Q: The target is a carrier domain-containing protein from Sphingomonadaceae, and the binder is a 68-residue minibinder.

Target: MQSMTLDLRTAIETTFHSVMEESGMGLTGPLEDDTVLLESGLDSLGFAILVARLDDELGYDPFSISEDAYYPTTFRDFVAFYEIHKPS

Starting design: PSKEEELERMLRILEKLIRFYFYFKEAAEVLKEQGGDEEEIEAIEEFLEELAGDMITMAQKYVERENQ

Here is the predicted structure of the unmutated complex.
């Protein structure tokens, strides 16, 4: 339990759940790879809070880095978007 | 958290809301130009309306908190 590793999926999933709980939003079910983000129960404000917290925790924000207007549809796409832009 | 810390956090969230609005507005425009799925485009456009409302609400909360 002492590892502070950059397991992006775990960090993102944990933060996602934290935002949902604090916002009082209902989860539609477990957060899975195929979960469509706009149908997960997360609203637009929750999404902004999620990305702002991930920016604080991870030190980067792919939506600020990417010049291409990529729209991640699923949780898998969202995690992959973070992985693609992870600083070396 | 202090008043200053709360206000700073609100500004950071507002910044993300504004970035997302223009980011996803561009994404919807690109999808339209490419003949993308109309249902997906509509979902993004509804999301943009939510973001716009959230920007207004966050700005109002900021002013209200600042006056306390």
């Amino acid at each position: 339990m002492q590892s502070m590793t950059l397991d992006l999926r775990t960090a993102i999933e944990t933060t996602f759940h934290s935002v949902m709980e604090e916002s009082g939003m209902g989860l539609t079910g477990p957060l899975e790879d195929d979960t469509v983000l706009l149908e997960s129960g997360l609203d637009s404000l929750g999404f902004a809070i999620l990305v702002a917290r991930l920016d604080d925790e991870l030190g980067y924000d792919p939506f600020s880095i990417s010049e291409d207007a990529y729209y991640p549809t699923t949780f898998r796409d969202f995690v992959a978007f973070y992985e693609i832009h992870k600083p070396s | 958290p202090s008043k200053e810390e709360e206000l700073e956090r609100m500004l950071r969230i507002l910044e993300k809301l504004i970035r997302f609005y223009f980011y996803f507005k561009e994404a919807a425009e690109v999808l339209k130009e490419q003949g993308g799925d109309e249902e997906e485009i509509e979902a993004i456009e509804e999301f943009l309306e939510e973001l716009a409302g959230d920007m207004i609400t966050m700005a109002q909360k900021y002013v209200e908190r600042e006056n306390q």

How does the binder sit?

A: It uses two helices. On the first, Ile13, Leu17, Phe20, Tyr23 and Phe24 cover a nonpolar target surface that includes Phe47, Ala48, Ile49 and Phe63, while the binder's Arg12 and Lys16 pair with target aspartates. The second lies along target Leu38, Ser44, Leu45 and Tyr71. All structures and binding effects here are computed and would need confirming by experiment.

Q: What does K16G do in the binder's first helix?

A: Predicted binding is greatly reduced. Lys16 lies against target Ala48 and Ala52 and forms salt bridges with Asp55 and Asp61. Glycine keeps none of this and may also loosen the helix. Binder Arg19 picks up target Asp61, evidently without making up the loss.

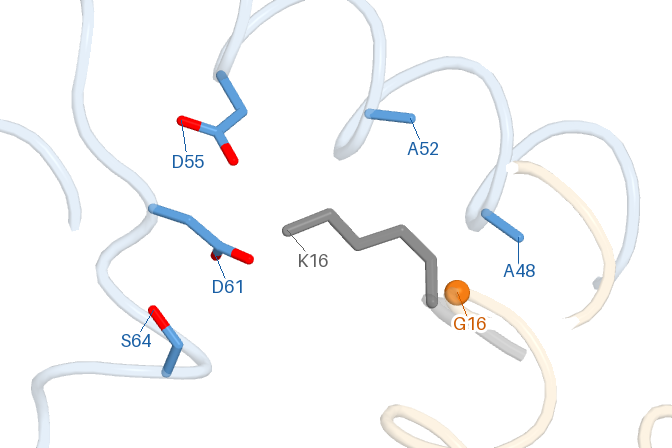
K16G, with the old side chain gray, the new residue orange, and target Ala48, Ala52, Asp55, Asp61 and Ser64 blue. Here and below, any dashes link polar atoms that lie close in one sampled model; the discussion ignores those that don't recur across predictions.

Q: And F47N, in the second helix?

A: Predicted affinity is lower. The binder's ring rests on target Leu38, Ser44 and Phe47, whereas the smaller, polar asparagine only grazes the surface. Lost nonpolar packing is the likely cause.

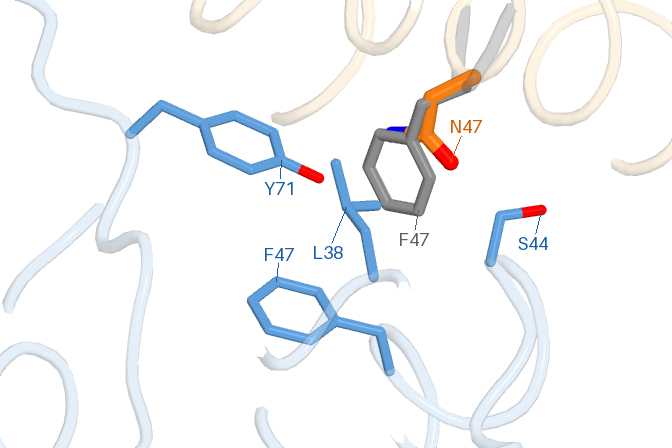
F47N beside target Leu38, Ser44, Phe47 and Tyr71.

Q: How does I13M fare in the first helix?

A: It is predicted to be harmful. Methionine keeps isoleucine's contact with target Ile49 and adds Ala48, but binder Arg12 loses its salt bridge to target Asp56. A longer, more flexible side chain may disturb the local fit.

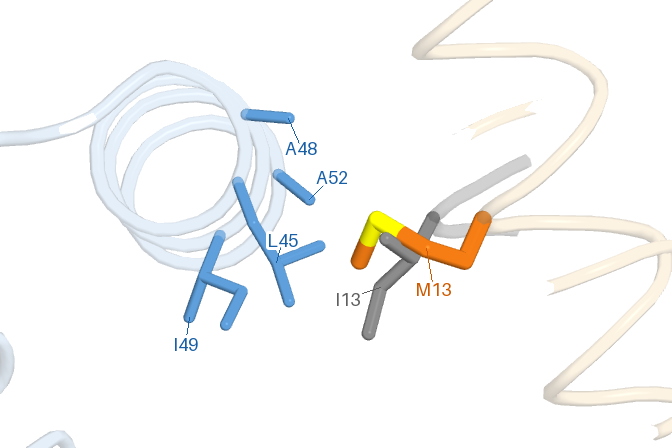
I13M near target Leu45, Ala48, Ile49 and Ala52.

Q: What about A43L, in the second helix?

A: Predicted binding is improved, and the mutation is carried forward. Alanine hardly reaches target Leu38, while leucine settles against Glu39, so the extra length probably helps it meet this loop. Binder Arg19 also gains a hydrogen bond to target Ser64.

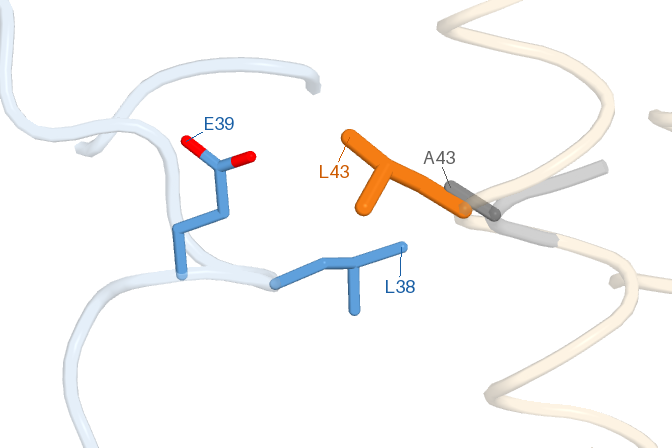
A43L beside target Leu38 and Glu39.

Q: With Leu43 in place, what does L51I do further along that helix?

A: Predicted binding is essentially unchanged, so Leu51 stays. Isoleucine makes lighter contact with target Ser44 than leucine does, while binder Glu50 gains a hydrogen bond to that serine, perhaps offsetting the difference.

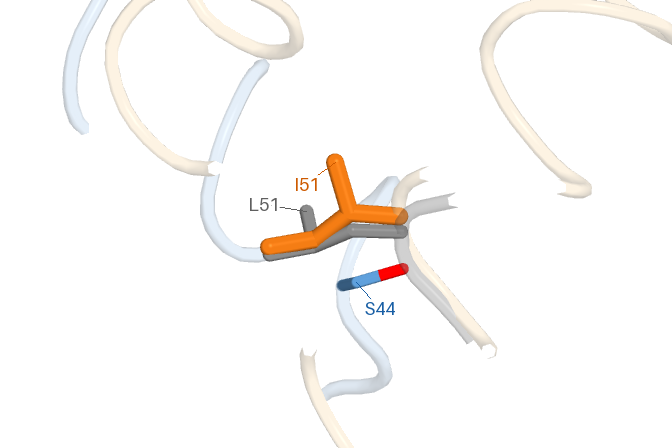
L51I next to target Ser44.

Q: And L51H at the same position?

A: This variant is far inferior by the score to the best design so far. Histidine keeps the packing against target Ser44 and adds hydrogen bonds to it, so the contacts don't explain the drop. Possibly a polar ring is costly to bury where an aliphatic side chain fits.

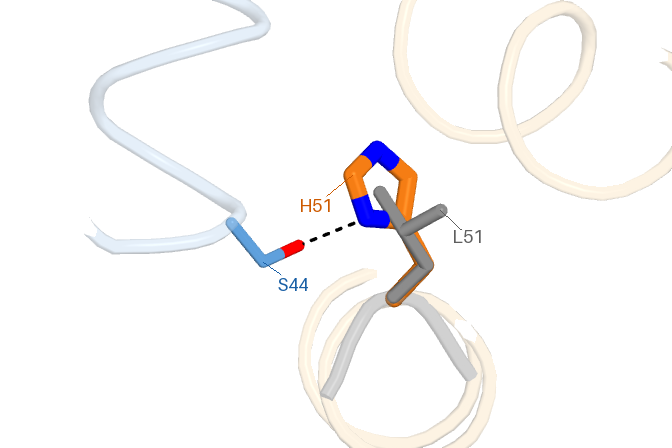
L51H next to target Ser44.

Q: What happens next door with E50P?

A: It is predicted to diminish binding. Glu50's hydrogen bonds to target Ser44 disappear, and binder Asp54 loses its hold on target Leu45. Proline lacks a backbone amide hydrogen and may distort the helix here.

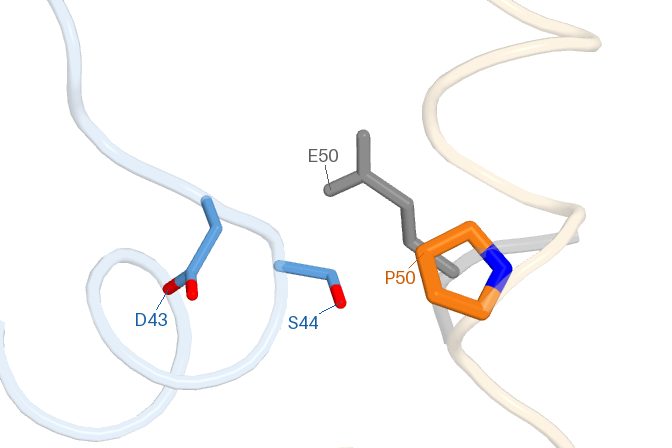
E50P near target Asp43 and Ser44.

Q: And E50R?

A: Predicted affinity is lower here too. Arginine only brushes target Ser44, without glutamate's hydrogen bonds, and forms no salt bridge with nearby Asp43. Its long, positive side chain may simply fit this spot poorly.

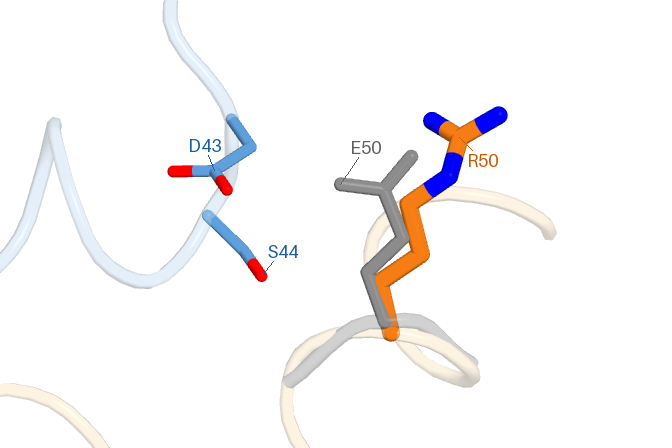
E50R near target Asp43 and Ser44.

Q: What does R9F do, early in the first helix?

A: It is predicted to boost binding and joins Leu43 in the best design so far. Neither arginine nor phenylalanine makes a lasting target contact here. However, binder Ile13 now reaches target Ala48, and binder Leu43 reaches target Leu38, suggesting an indirect effect on how the helices sit.

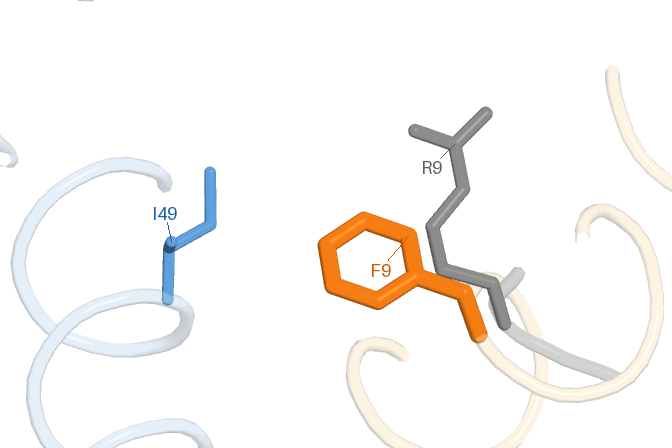
R9F with target Ile49.

Q: How about Y23V, further along that helix?

A: It is predicted to be harmless, though it is not kept. Tyrosine lies against target Phe63, Ala69 and Tyr70 and hydrogen bonds to the Tyr70 backbone, while valine only skims that loop. New contacts may compensate, as binder Arg19 shifts to target Phe63 and binder Phe24 to target Leu38.

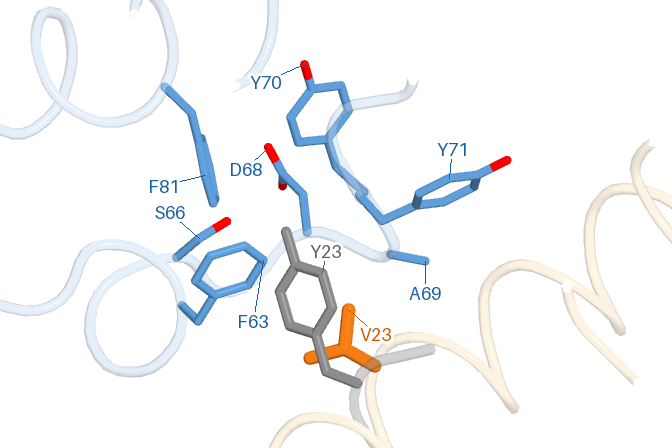
Y23V among target Phe63, Ala69, Tyr70, Tyr71 and Phe81.

Q: What comes of L17K, also in the first helix?

A: Predicted affinity is much lower. Leucine sits on target Ala48. Lysine keeps that contact, reaches Leu45 and hydrogen bonds to Ser44, but it probably pays heavily for bringing a charge into a largely nonpolar patch. Binder Asp54 also loses its hydrogen bond to the target's Leu45 backbone.

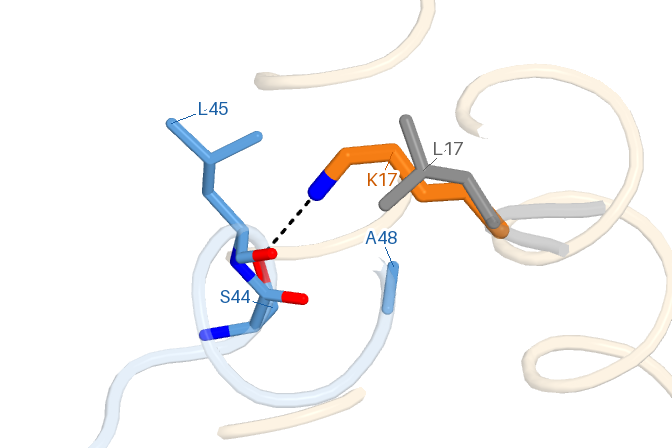
L17K beside target Ser44, Leu45 and Ala48.

Q: What if L43A restores the original alanine?

A: Predicted binding is reduced, so Leu43 stays. Leucine now touches both Leu38 and Glu39 of the target, and alanine scarcely reaches Leu38. This supports the idea that side-chain reach matters here.

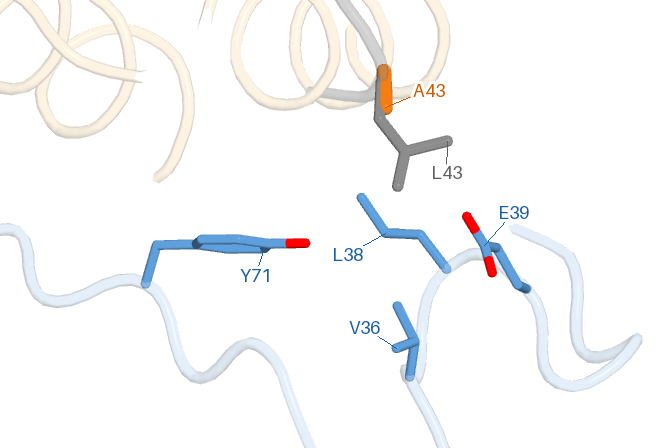
L43A near target Val36, Leu38, Glu39 and Tyr71.

Q: And E26S, in the first helix?

A: The variant is inferior by the score. Glutamate leans on target Ala69, which serine only just reaches, and binder Tyr23 loses its contact with that alanine too. With no salt bridge involved, length may matter more than charge.

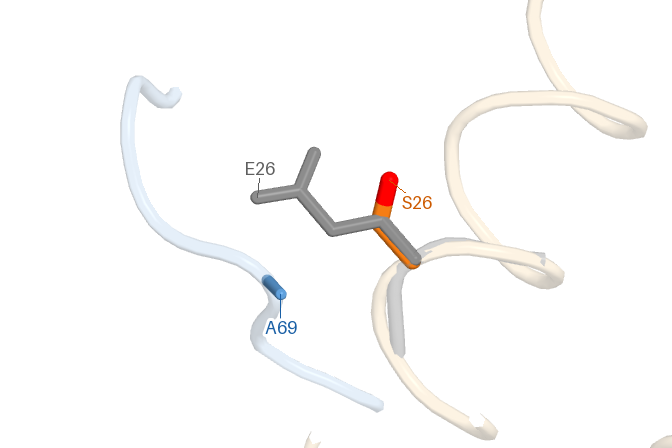
E26S next to target Ala69.

Q: What does F20L do in the middle of that helix?

A: It is predicted to be helpful and is carried forward. Leucine touches the same target residues as phenylalanine: Phe47, Ala48, Val51 and Phe63. Nearby, binder Lys16 gains packing against target Asp55 and binder Val30 against target Ala69, while some other contacts with target Ala48 and Ala69 lapse. The smaller nonpolar side chain may let the helix settle more comfortably.

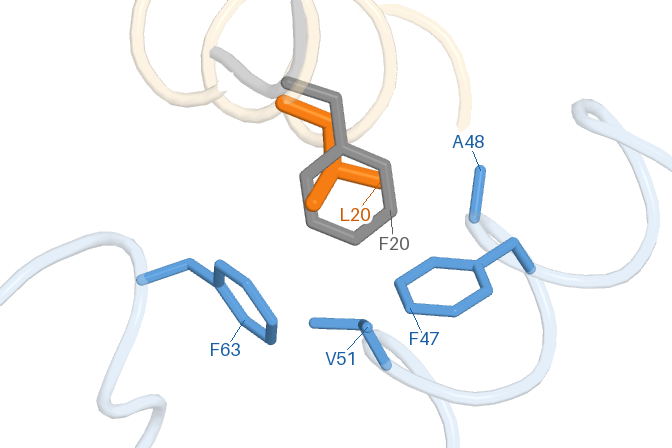
F20L among target Phe47, Ala48, Val51 and Phe63.

Q: On that background, how does I13V fare?

A: Predicted affinity is about the same, and Ile13 stays. Both side chains contact target Ile49. Given the methionine result, a compact, branched residue seems to suit this position.

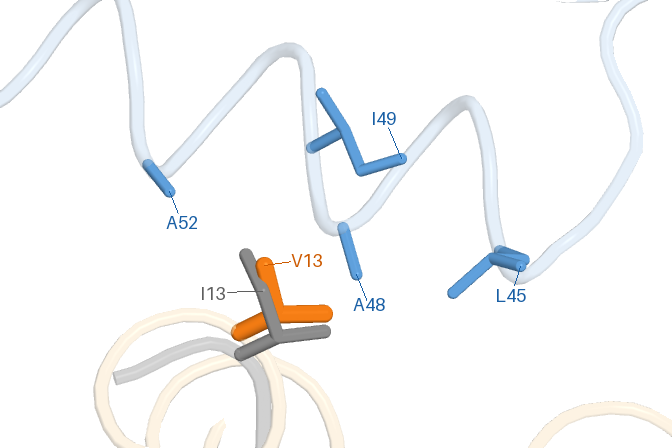
I13V near target Leu45, Ala48, Ile49 and Ala52.

Q: What about G53N, in the second helix?

A: Predicted binding is effectively unchanged, and the mutation is not kept. Neither residue is in steady contact with the target, which fits the lack of effect.

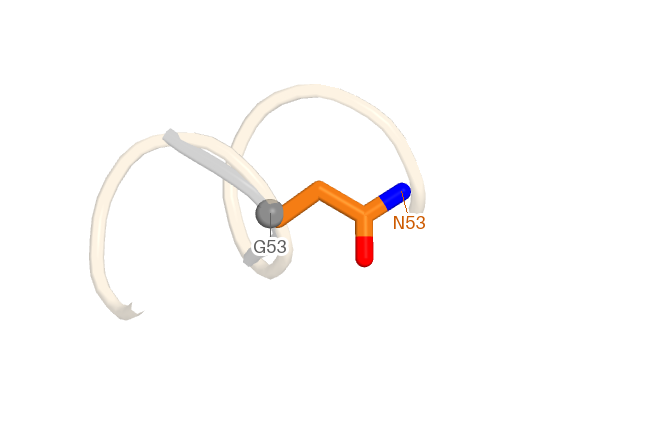
G53N, with no target residue close enough to be drawn.

Q: And R12K, in the first helix?

A: The swap is predicted to be harmless, with no gain, so Arg12 remains. Lysine preserves the salt bridge to target Asp56 and adds a contact with Ala52. Either positive side chain appears to serve.

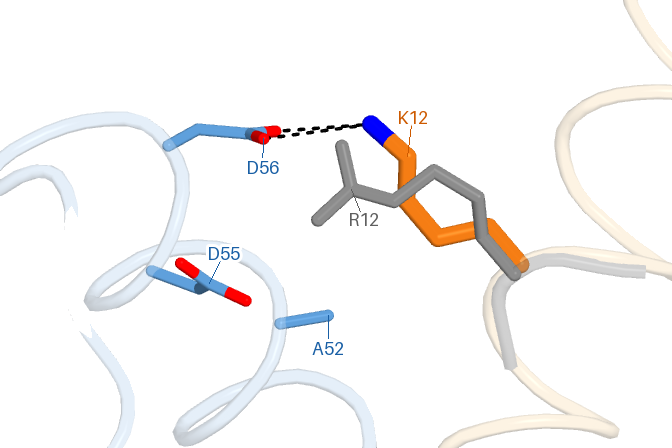
R12K beside target Ala52, Asp55 and Asp56.

Q: What does E50A do?

A: It leaves predicted binding about level and is not adopted. In the best design so far, Glu50 only grazes target Asp43 and Ser44, so alanine has little to lose. The earlier proline and arginine results may therefore owe more to those residues than to the missing glutamate.

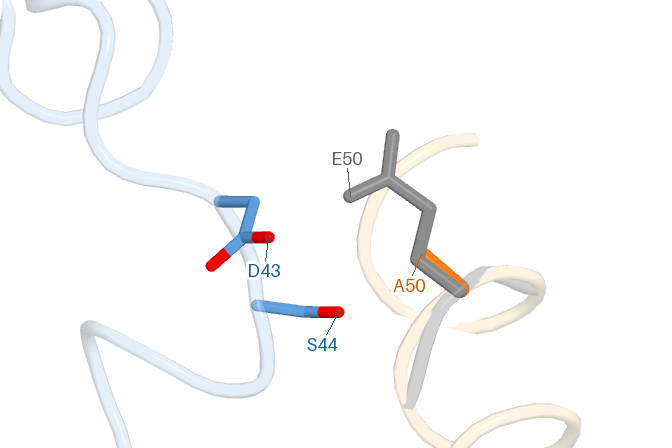
E50A near target Asp43 and Ser44.

Q: Which design comes out best overall?

A: The one carrying R9F, F20L and A43L. Its predicted binding is greatly improved over the start, and its interface is modelled with confidence.

Final design: PSKEEELEFMLRILEKLIRLYFYFKEAAEVLKEQGGDEEEIELIEEFLEELAGDMITMAQKYVERENQ

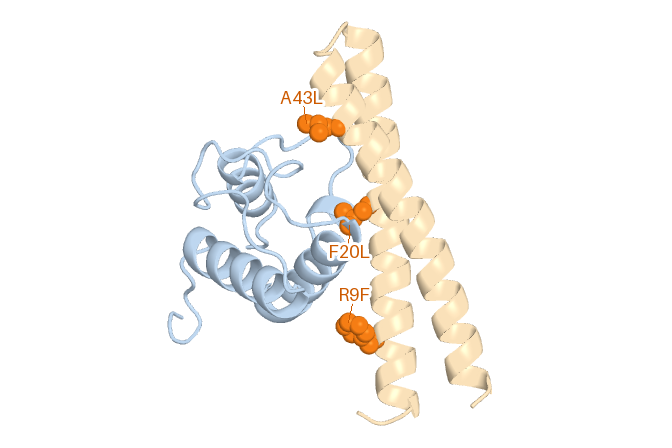
The final complex, with the target pale blue, the binder pale orange, and the side chains changed by R9F, F20L and A43L as orange spheres.

Q: What does this target want from a binder?

A: The predictions favor a nonpolar center, with binder Leu17 and Leu20 on the target helix around Ala48, a compact branched residue at 13, Phe47 against target Leu38 and Phe47, and an aliphatic residue at 51. Beside it, they favor Lys16 facing target Asp55 and Asp61, and accept arginine or lysine at 12 for target Asp56. Binder Leu43 and Glu26 appear to supply the reach to meet the target's loops, and Phe9 seems to help indirectly.

Binder positions 23, 50 and 53 tolerate valine, alanine and asparagine, respectively. The predictions argue against glycine at 16, methionine at 13, proline or arginine at 50, and short side chains at 26 or 43. They also disfavor the polar or charged replacements at 17, 47 and 51, even where these add hydrogen bonds.